# Shaping a minibinder for a Sporosarcina transcriptional regulator

The target is a transcriptional regulator from Sporosarcina, possibly just one domain of the protein. Its site is a mostly helical surface where tyrosines mingle with polar and charged side chains, with a few loop residues alongside. The binder is a helical miniprotein of 91 residues.

Target sequence: MQTSTIEDTFEQIYIQLVKFSEKIQVIQNLSYRITGKLQEPLPKQWTAFNHFFNSGMYYHYRCQGYVECLLVTDAYSSDSINIWINELVYPAAENFTQAMMYFEQIESTADIIKLQEFATVKQQMKEFQQIAMLIIQYANQLNTTTPPFKM

Starting binder: MMSREYREVEKRAENADNPEELLEIDEEIAERSKKDAQLFEKRRKKFKEAKKSGMDPEELEELKEEFKEFFLDLFFDDRDDRRRRRRRRRR

Predicted structure:
Amino acid sequence: MQTSTIEDTFEQIYIQLVKFSEKIQVIQNLSYRITGKLQEPLPKQWTAFNHFFNSGMYYHYRCQGYVECLLVTDAYSSDSINIWINELVYPAAENFTQAMMYFEQIESTADIIKLQEFATVKQQMKEFQQIAMLIIQYANQLNTTTPPFKM
Amino acid sequence: MMSREYREVEKRAENADNPEELLEIDEEIAERSKKDAQLFEKRRKKFKEAKKSGMDPEELEELKEEFKEFFLDLFFDDRDDRRRRRRRRRR
Repeated sequence: MQTSTIEDTFEQIYIQLVKFSEKIQVIQNLSYRITGKLQEPLPKQWTAFNHFFNSGMYYHYRCQGYVECLLVTDAYSSDSINIWINELVYPAAENFTQAMMYFEQIESTADIIKLQEFATVKQQMKEFQQIAMLIIQYANQLNTTTPPFKM
Repeated sequence: MMSREYREVEKRAENADNPEELLEIDEEIAERSKKDAQLFEKRRKKFKEAKKSGMDPEELEELKEEFKEFFLDLFFDDRDDRRRRRRRRRR
């Protein structure tokens, strides 16, 4: 009995990418609110977090569009899949990993940690990481050309 | 497949005068990417509805080609298309 096809795999990947987009938007909206409540100059770690988070968003939305194109065109060649992995999934993962690293470096004495929105971002980051891990696991299973990504 | 958009973001970020300017640049590019993904999602939904409703195979193929063109505009350097248009104009 056949259990799945490459199309079924990318449909599941697409479901995770949409869930990730929803989480990204929640975190982005909270980040805008946090930034609007802070006095300039912004904390360095907060600025770095947002820089890498926004760069990750750039790659992620292209990653989603690429999968949508694959699903419409049925163009599931090894080359197309490895371009998706190496040019989009892994660069997104690299940027989001950097964002999370700077987020964790925010000092406990900074005014930012007193904001309710900051506590909410911190909680949202947990599910964000779980979805990212699932997408990376799919990419690592499909990767035939480069070392797998490790978070 | 490094896009022109990505290279432009890197150049603007290197030239940013302060962290707030860097954030504005990154936000602009991320929001453009979000809008493009939303456009793709809408077109994929239309494709699925057309396929479900039994749209003519030739019309479905036109929708596939339209989707491919949007994908190429997002990820591939459209300089090759501009060079082809310039060569046609010369002819």

All structures and binding outcomes here are computed, with none measured at the bench. Each mutant is built on the current lead, the best design so far, and compared with it. Swaps are always in the binder.

## Pro19→Tyr and Arg44→Ile

Is the interaction with the target likely to be reinforced by these swaps? No, it is likely undermined, and the starting design remains the current lead.

Both sit in the binder's second helix. Pro19 touches target Thr47, and tyrosine extends that contact to Ala48, His51 and Phe52. Ile44 still meets target Glu68 and Val72 but gives up arginine's salt bridge to Glu11 and its contact with Tyr14. Those losses may outweigh the added aromatic surface, though neither swap is tested alone.

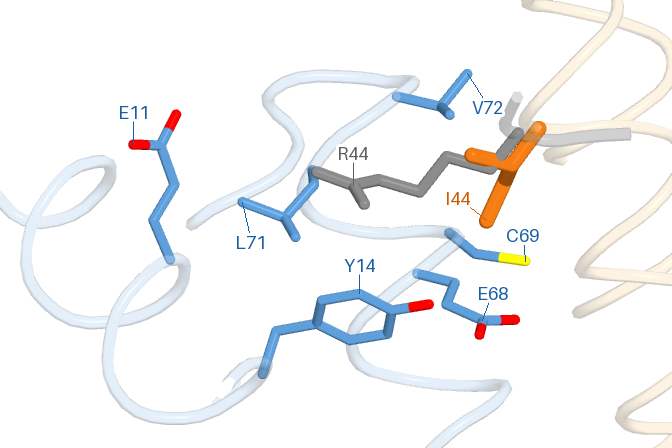
Arg44→Ile near target Glu11, Tyr14, Glu68 and Val72, with the old side chain gray, the new one orange and target residues blue. The close-ups each come from a single predicted structure, whose polar contacts are dashed; the description keeps to bonds found in a majority of the models.

## Glu5→Ala, Glu27→Ala and Leu74→Met

Keep or toss, binding-wise? Either, since predicted binding is about the same. The current lead stays.

Position 5, in the first helix, makes no lasting contact as either residue. In the third helix, leucine and methionine at 74 both just graze target Arg62. Ala27 gives up glutamate's contact with target Tyr32 and only brushes Asn54, suggesting that glutamate contributes little there.

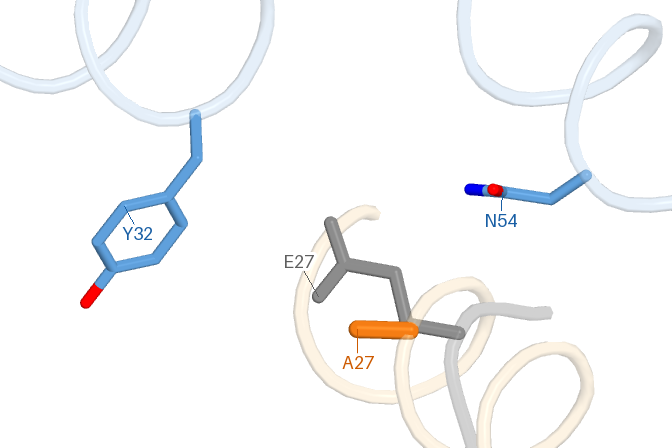
Glu27→Ala beside target Tyr32 and Asn54.

## Met1→Leu and Glu20→Arg

Is this pair harmful or helpful? Helpful, the prediction says, and both swaps enter the current lead.

Glu20, early in the second helix, sits near the equally negative target Glu40. Arginine turns that repulsion into a salt bridge and also lies against target Leu42. At the previously unengaged N-terminus, Leu1 touches target Glu87 and hydrogen-bonds through the backbone with Arg62. The charge reversal is an appealing explanation, but either swap could contribute.

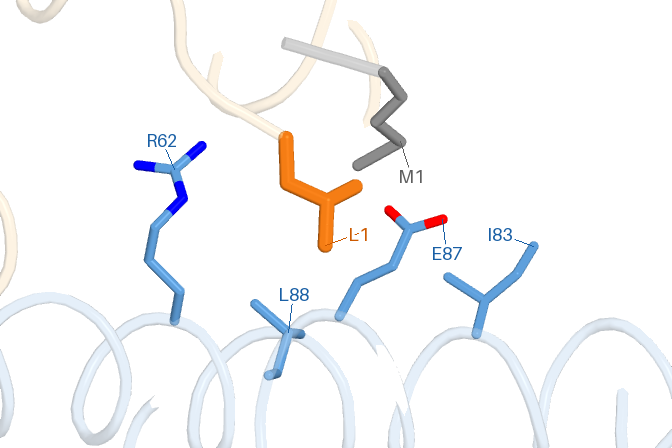
Met1→Leu near target Arg62 and Glu87, with the old binder laid onto the new pose.

## Leu1→Glu, Ala37→Asn and Phe67→Leu

What verdict would you give these swaps for binding the target? Unfavourable; predicted binding goes down, and they are dropped.

Glu1 loses leucine's contacts. Asn37 stays against target Tyr61 and adds a hydrogen bond to its backbone. In the third helix, Phe67 spans target Glu68, Cys69 and Val72, whereas leucine reaches only Val72. Reduced coverage may matter, and binder Arg44 also loses its salt bridge to target Glu11.

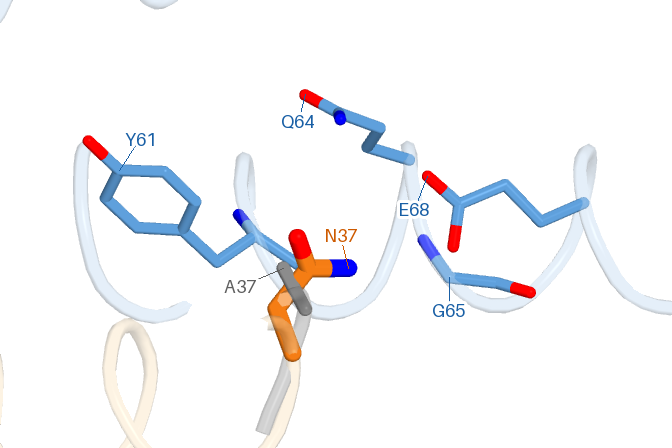
Ala37→Asn beside target Tyr61, Gln64, Gly65 and Glu68.

## Pro19→Ala, Asp26→Arg and Ala30→Glu

Are these swaps likely to reinforce the interaction? No, they are predicted to undermine it badly, so the current lead stands.

Asp26 hydrogen-bonds to target His51, while the longer arginine reaches toward Gln28 and Tyr32 instead. Ala30 nestles against target Asn54 and Met57, but glutamate hardly meets Met57. The binder shifts, Ala19 contacts target Thr35 and Glu40, and the Arg20 salt bridge breaks. Long, charged side chains may fit poorly in this stretch of the second helix.

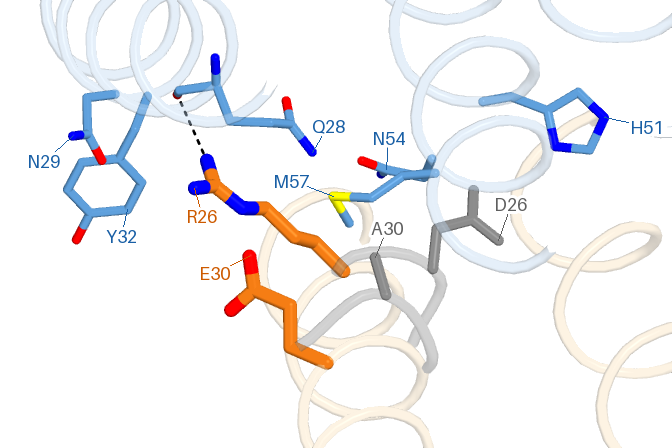
Asp26→Arg and Ala30→Glu among target Gln28, Tyr32, His51, Asn54 and Met57.

## Leu23→Phe and Phe75→Leu

Keep or toss these two? Toss; modelled binding worsens sharply.

Leu23 rests on target Asn50, and phenylalanine adds Tyr32 and Thr35. At the end of the third helix, Leu75 still touches target Arg62 and picks up Tyr66, but Phe75's backbone hydrogen bond with Arg62 disappears. The contacts hardly explain so large a drop. Crowding at 23 and the missing ring at 75 are both possible causes.

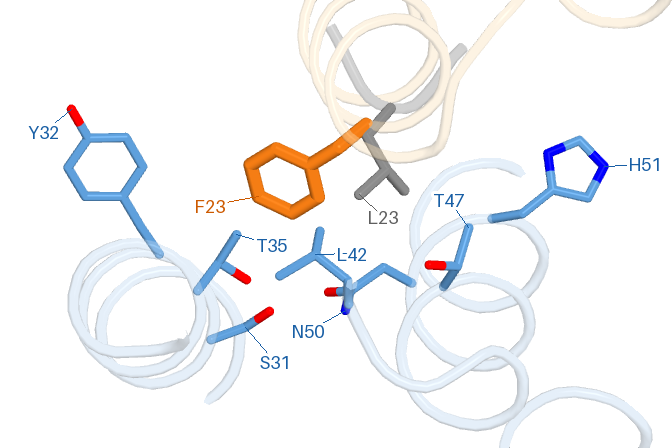
Leu23→Phe near target Tyr32, Thr35 and Asn50.

## Phe71→Asn

Is Phe71→Asn harmful or helpful? Very harmful to predicted binding, so phenylalanine stays.

From the third helix, Phe71 lies against target Tyr66 and Cys69. The smaller, polar asparagine retains only Cys69. Because this swap comes alone, it is good evidence that the patch prefers a large hydrophobic partner.

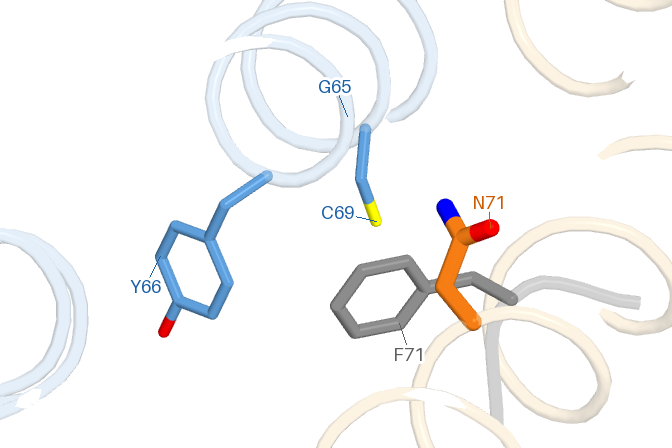
Phe71→Asn facing target Gly65, Tyr66 and Cys69.

## Lys64→Ile

What verdict would you give Lys64→Ile? Unfavourable; computed binding falls, and lysine is retained.

Lys64, also in the third helix, forms a salt bridge with Asp74 in a target loop. Isoleucine carries no charge and only skims target Val72 and Thr73. Losing the charge pair is the likely cost.

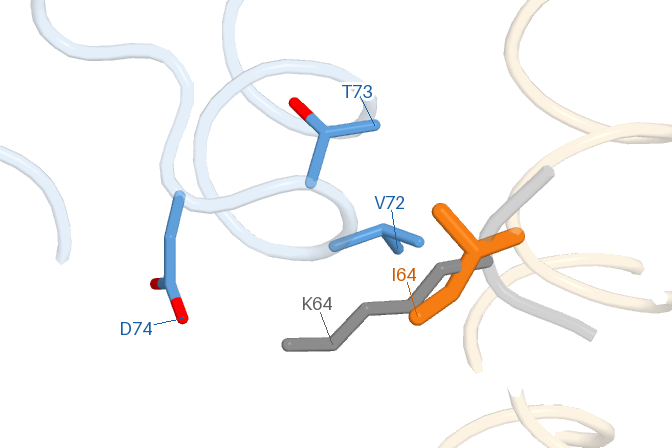
Lys64→Ile near target Val72, Thr73 and Asp74.

## Glu27→Leu

Is the interaction likely to be reinforced by Glu27→Leu? Yes, likely reinforced, and this mutant becomes the current lead.

Glu27 makes only glancing contact with target Tyr32 and Asn54. Leucine settles against Gln28 and Tyr32, and binder Glu24 gains a hydrogen bond to that tyrosine. The earlier mutant with alanine here brought no gain, so the benefit probably comes from filling the space with nonpolar bulk, beyond merely removing a charge.

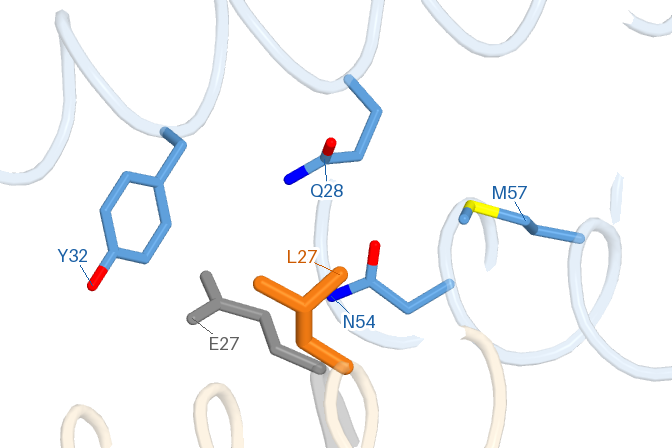
Glu27→Leu among target Gln28, Tyr32, Asn54 and Met57.

## Ser33→Ala, Glu41→Gln and Asp78→Glu

Keep or toss, as far as binding goes? Either; the prediction hardly moves, and the current lead is unchanged.

Midway along the second helix, Ala33 still touches target Tyr58 but loses serine's hydrogen bond to its backbone. Gln41 turns faint contacts with target Tyr14 and Glu68 into hydrogen bonds. Position 78, in the tail, stays out of contact. The changes may offset one another, or each may matter little.

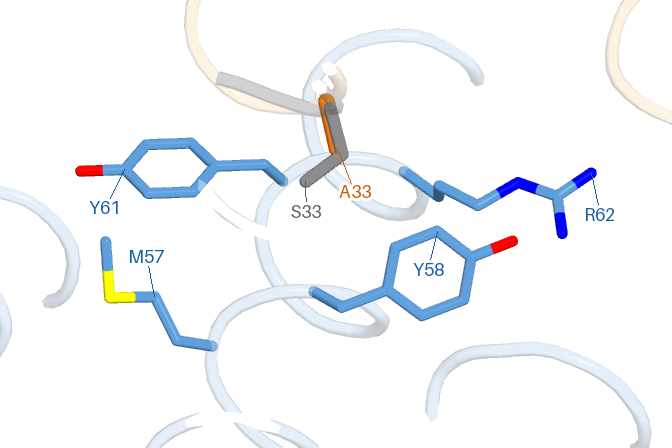
Ser33→Ala beside target Met57, Tyr58, Tyr61 and Arg62.

## Val9→Ile, Asp26→Ser and Ala37→Gln

Is this trio harmful or helpful? Severely harmful in the model, and it is discarded.

Position 9 stays clear of the target. Ser26 trades aspartate's hydrogen bond to target His51 for bonds with Asn54. Gln37 touches target Tyr61, as alanine does, while binder Arg20 loses its packing against target Glu40 and Leu42. These changes do not readily explain the size of the loss, although this is another setback involving a larger residue at 37.

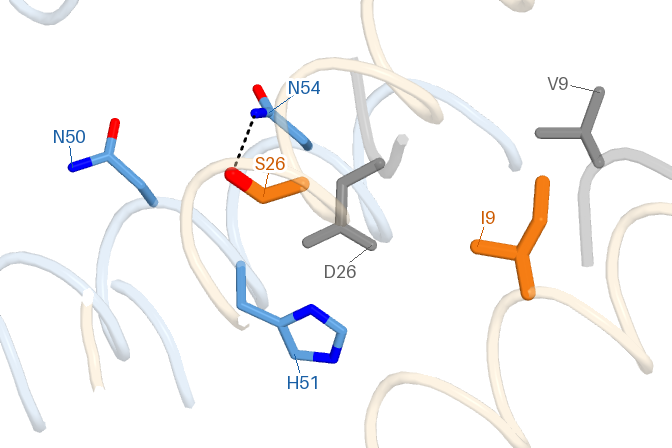
Asp26→Ser and Val9→Ile, shown with target Asn50, His51 and Asn54.

## Ser33→Gly and Glu41→Asp

What verdict would you give this pair? Neutral; predicted binding is about flat, so the current lead holds.

Gly33 loses serine's contacts with target Tyr58 and just brushes Tyr61. Asp41 engages more closely than glutamate, hydrogen-bonding to target Tyr14, but brings its negative charge near Glu68. Binder Arg44 exchanges its salt bridge to target Glu11 for a hydrogen bond to Tyr14. The polar contacts here seem fairly interchangeable.

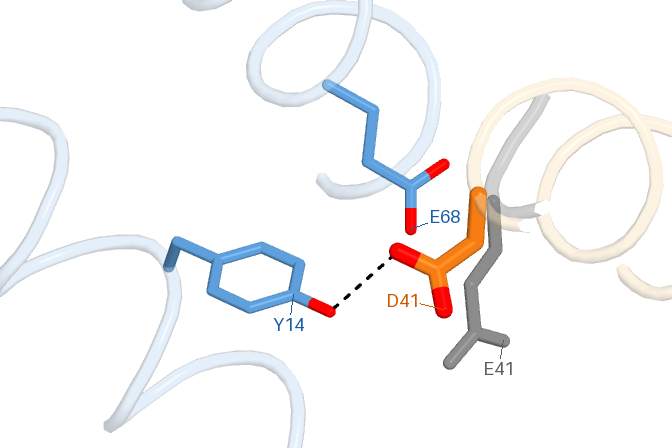
Glu41→Asp beside target Tyr14 and Glu68.

## Leu1→Gly, Leu23→Ile and Ile29→Ala

Are these swaps likely to strengthen the interaction? Yes, it is predicted to be stronger, and all three join the current lead.

Gly1 gives up the backbone hydrogen bond with target Arg62. Ile23 keeps target Asn50, loses His51 and gains a backbone hydrogen bond with Asn54. Ala29 largely withdraws from target Tyr58. Meanwhile the first helix engages: binder Met2 meets target Leu88, Glu5 forms a salt bridge with Arg62, and Tyr6 touches Tyr59. Trimming may let that helix settle closer, though no single swap can be credited.

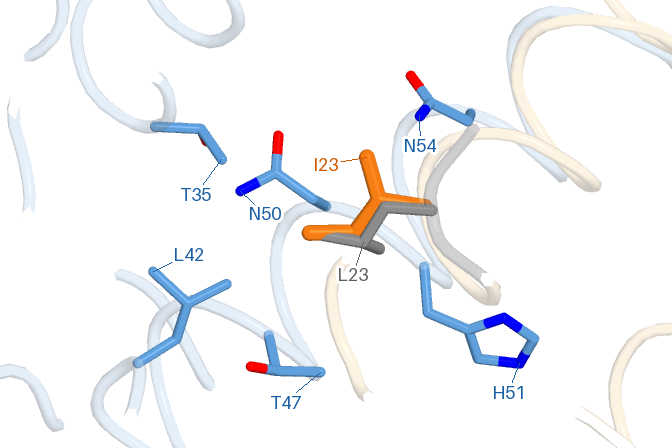
Leu23→Ile near target Asn50, His51 and Asn54.

## Ser33→Pro, Glu41→Ile and Phe67→Met

Binding-wise, keep or toss? Toss; binding is expected to worsen.

Pro33 adds contact with target Tyr61 but loses serine's hydrogen bond to Tyr58. Earlier mutants tolerate losing that bond, so proline's strain on the helix is a likelier problem. Ile41 removes the repulsion with target Glu68 yet makes little contact. Met67 keeps target Cys69 and Val72 and trades Glu68 for Thr73, so the missing aromatic ring is another suspect.

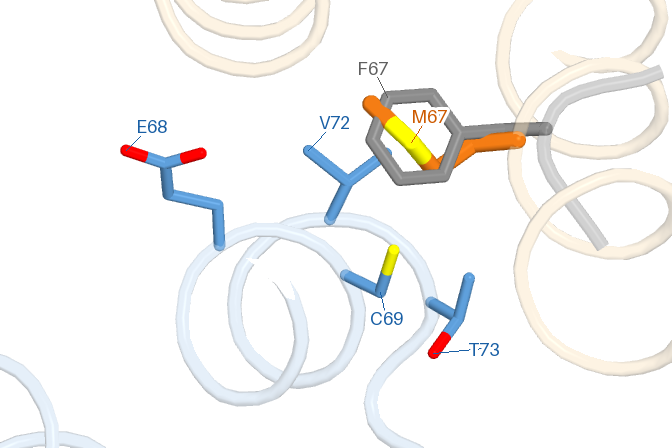
Phe67→Met against target Glu68, Cys69, Val72 and Thr73.

## Glu24→Pro

Is Glu24→Pro harmful or helpful? Strongly harmful, by prediction, and glutamate stays.

Glu24 lies against target Tyr32 and hydrogen-bonds to it, while proline does neither. Farther off, binder Met2 loses target Leu88 and binder Glu5 loses its salt bridge to Arg62. Proline cannot donate a backbone hydrogen bond, and the distant losses suggest that it disturbs the second helix and the binder's seating.

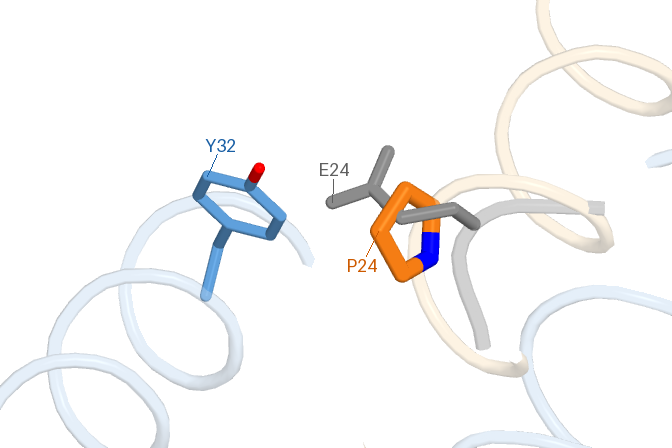
Glu24→Pro beside target Tyr32.

## Asp26→Ser

What verdict would you give Asp26→Ser on its own? Neutral; modelled binding is roughly level, and the current lead keeps aspartate.

Serine preserves the hydrogen bond to target His51 and adds one to Asn54, so a short polar side chain seems sufficient. The earlier loss with Ser26 may therefore reflect its companion swaps or the different background. Binder Glu24 also lets go of target Tyr32 without a net penalty, which supports a backbone explanation for the damage from Pro24.

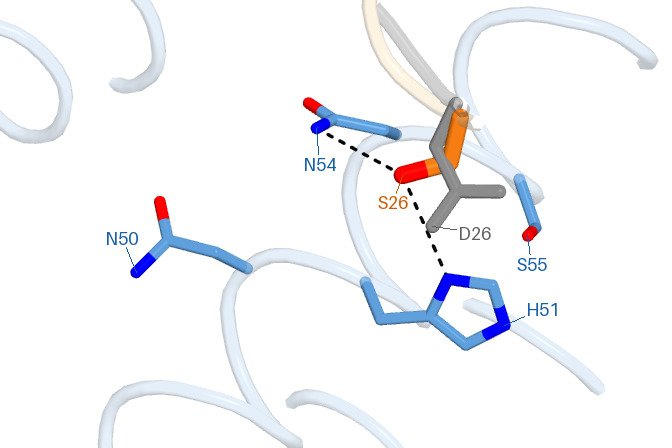
Asp26→Ser among target Asn50, His51, Asn54 and Ser55.

## Phe40→Leu and Asp78→Glu

Is the interaction likely to be reinforced by this pair? No, it is likely left much as it is, and neither swap is adopted.

Phe40, in the second helix, covers target Gly65, Glu68 and Cys69. Leucine keeps Gly65 and Glu68, which appears to be enough. Position 78 again stays away from the target.

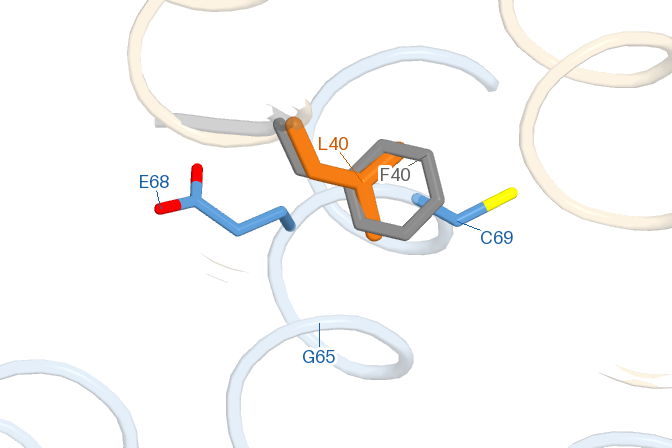
Phe40→Leu facing target Gly65, Glu68 and Cys69.

## The resulting design

The best design carries Met1→Gly, Glu20→Arg, Leu23→Ile, Glu27→Leu and Ile29→Ala relative to the start. It is predicted to bind far better, with a confidently modelled interface.

Final binder: GMSREYREVEKRAENADNPRELIEIDLEAAERSKKDAQLFEKRRKKFKEAKKSGMDPEELEELKEEFKEFFLDLFFDDRDDRRRRRRRRRR

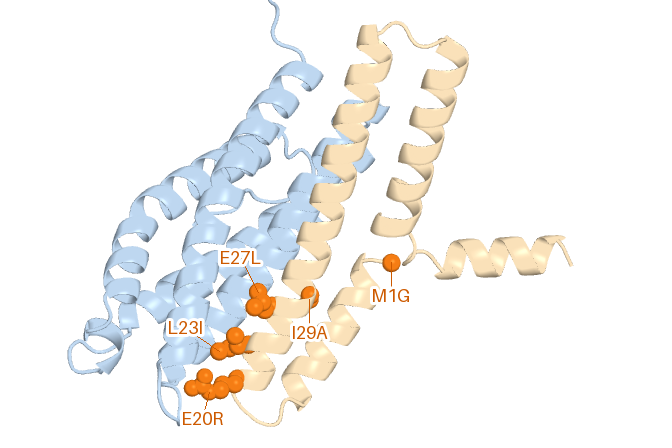
The whole final complex, with the target pale blue, the binder pale orange and side chains that differ from the start as orange spheres.

## What this target wants

The predictions favor an interface carried by the binder's second and third helices, with support from the first. Single swaps give the clearest evidence: a large hydrophobic residue at 71 against target Tyr66 and Cys69, leucine at 27 against target Gln28 and Tyr32, and a positive charge at 64 facing target Asp74. Position 26 suits a short hydrogen-bonding residue beside target His51.

Grouped swaps point more tentatively to arginine at 20 opposite target Glu40, arginine at 44 near target Glu11, an aliphatic residue at 23, alanine at 29, 30 and 37, and phenylalanine at 67 and 75. Positions 33, 40, 41 and 78 appear to tolerate modest changes.

The predictions argue against proline within the second helix, especially at 24, against a small polar residue at 71, and against removing the charge at 64. Long, charged side chains at 26 and 30 also look risky, as does adding bulk simply to touch more of the target.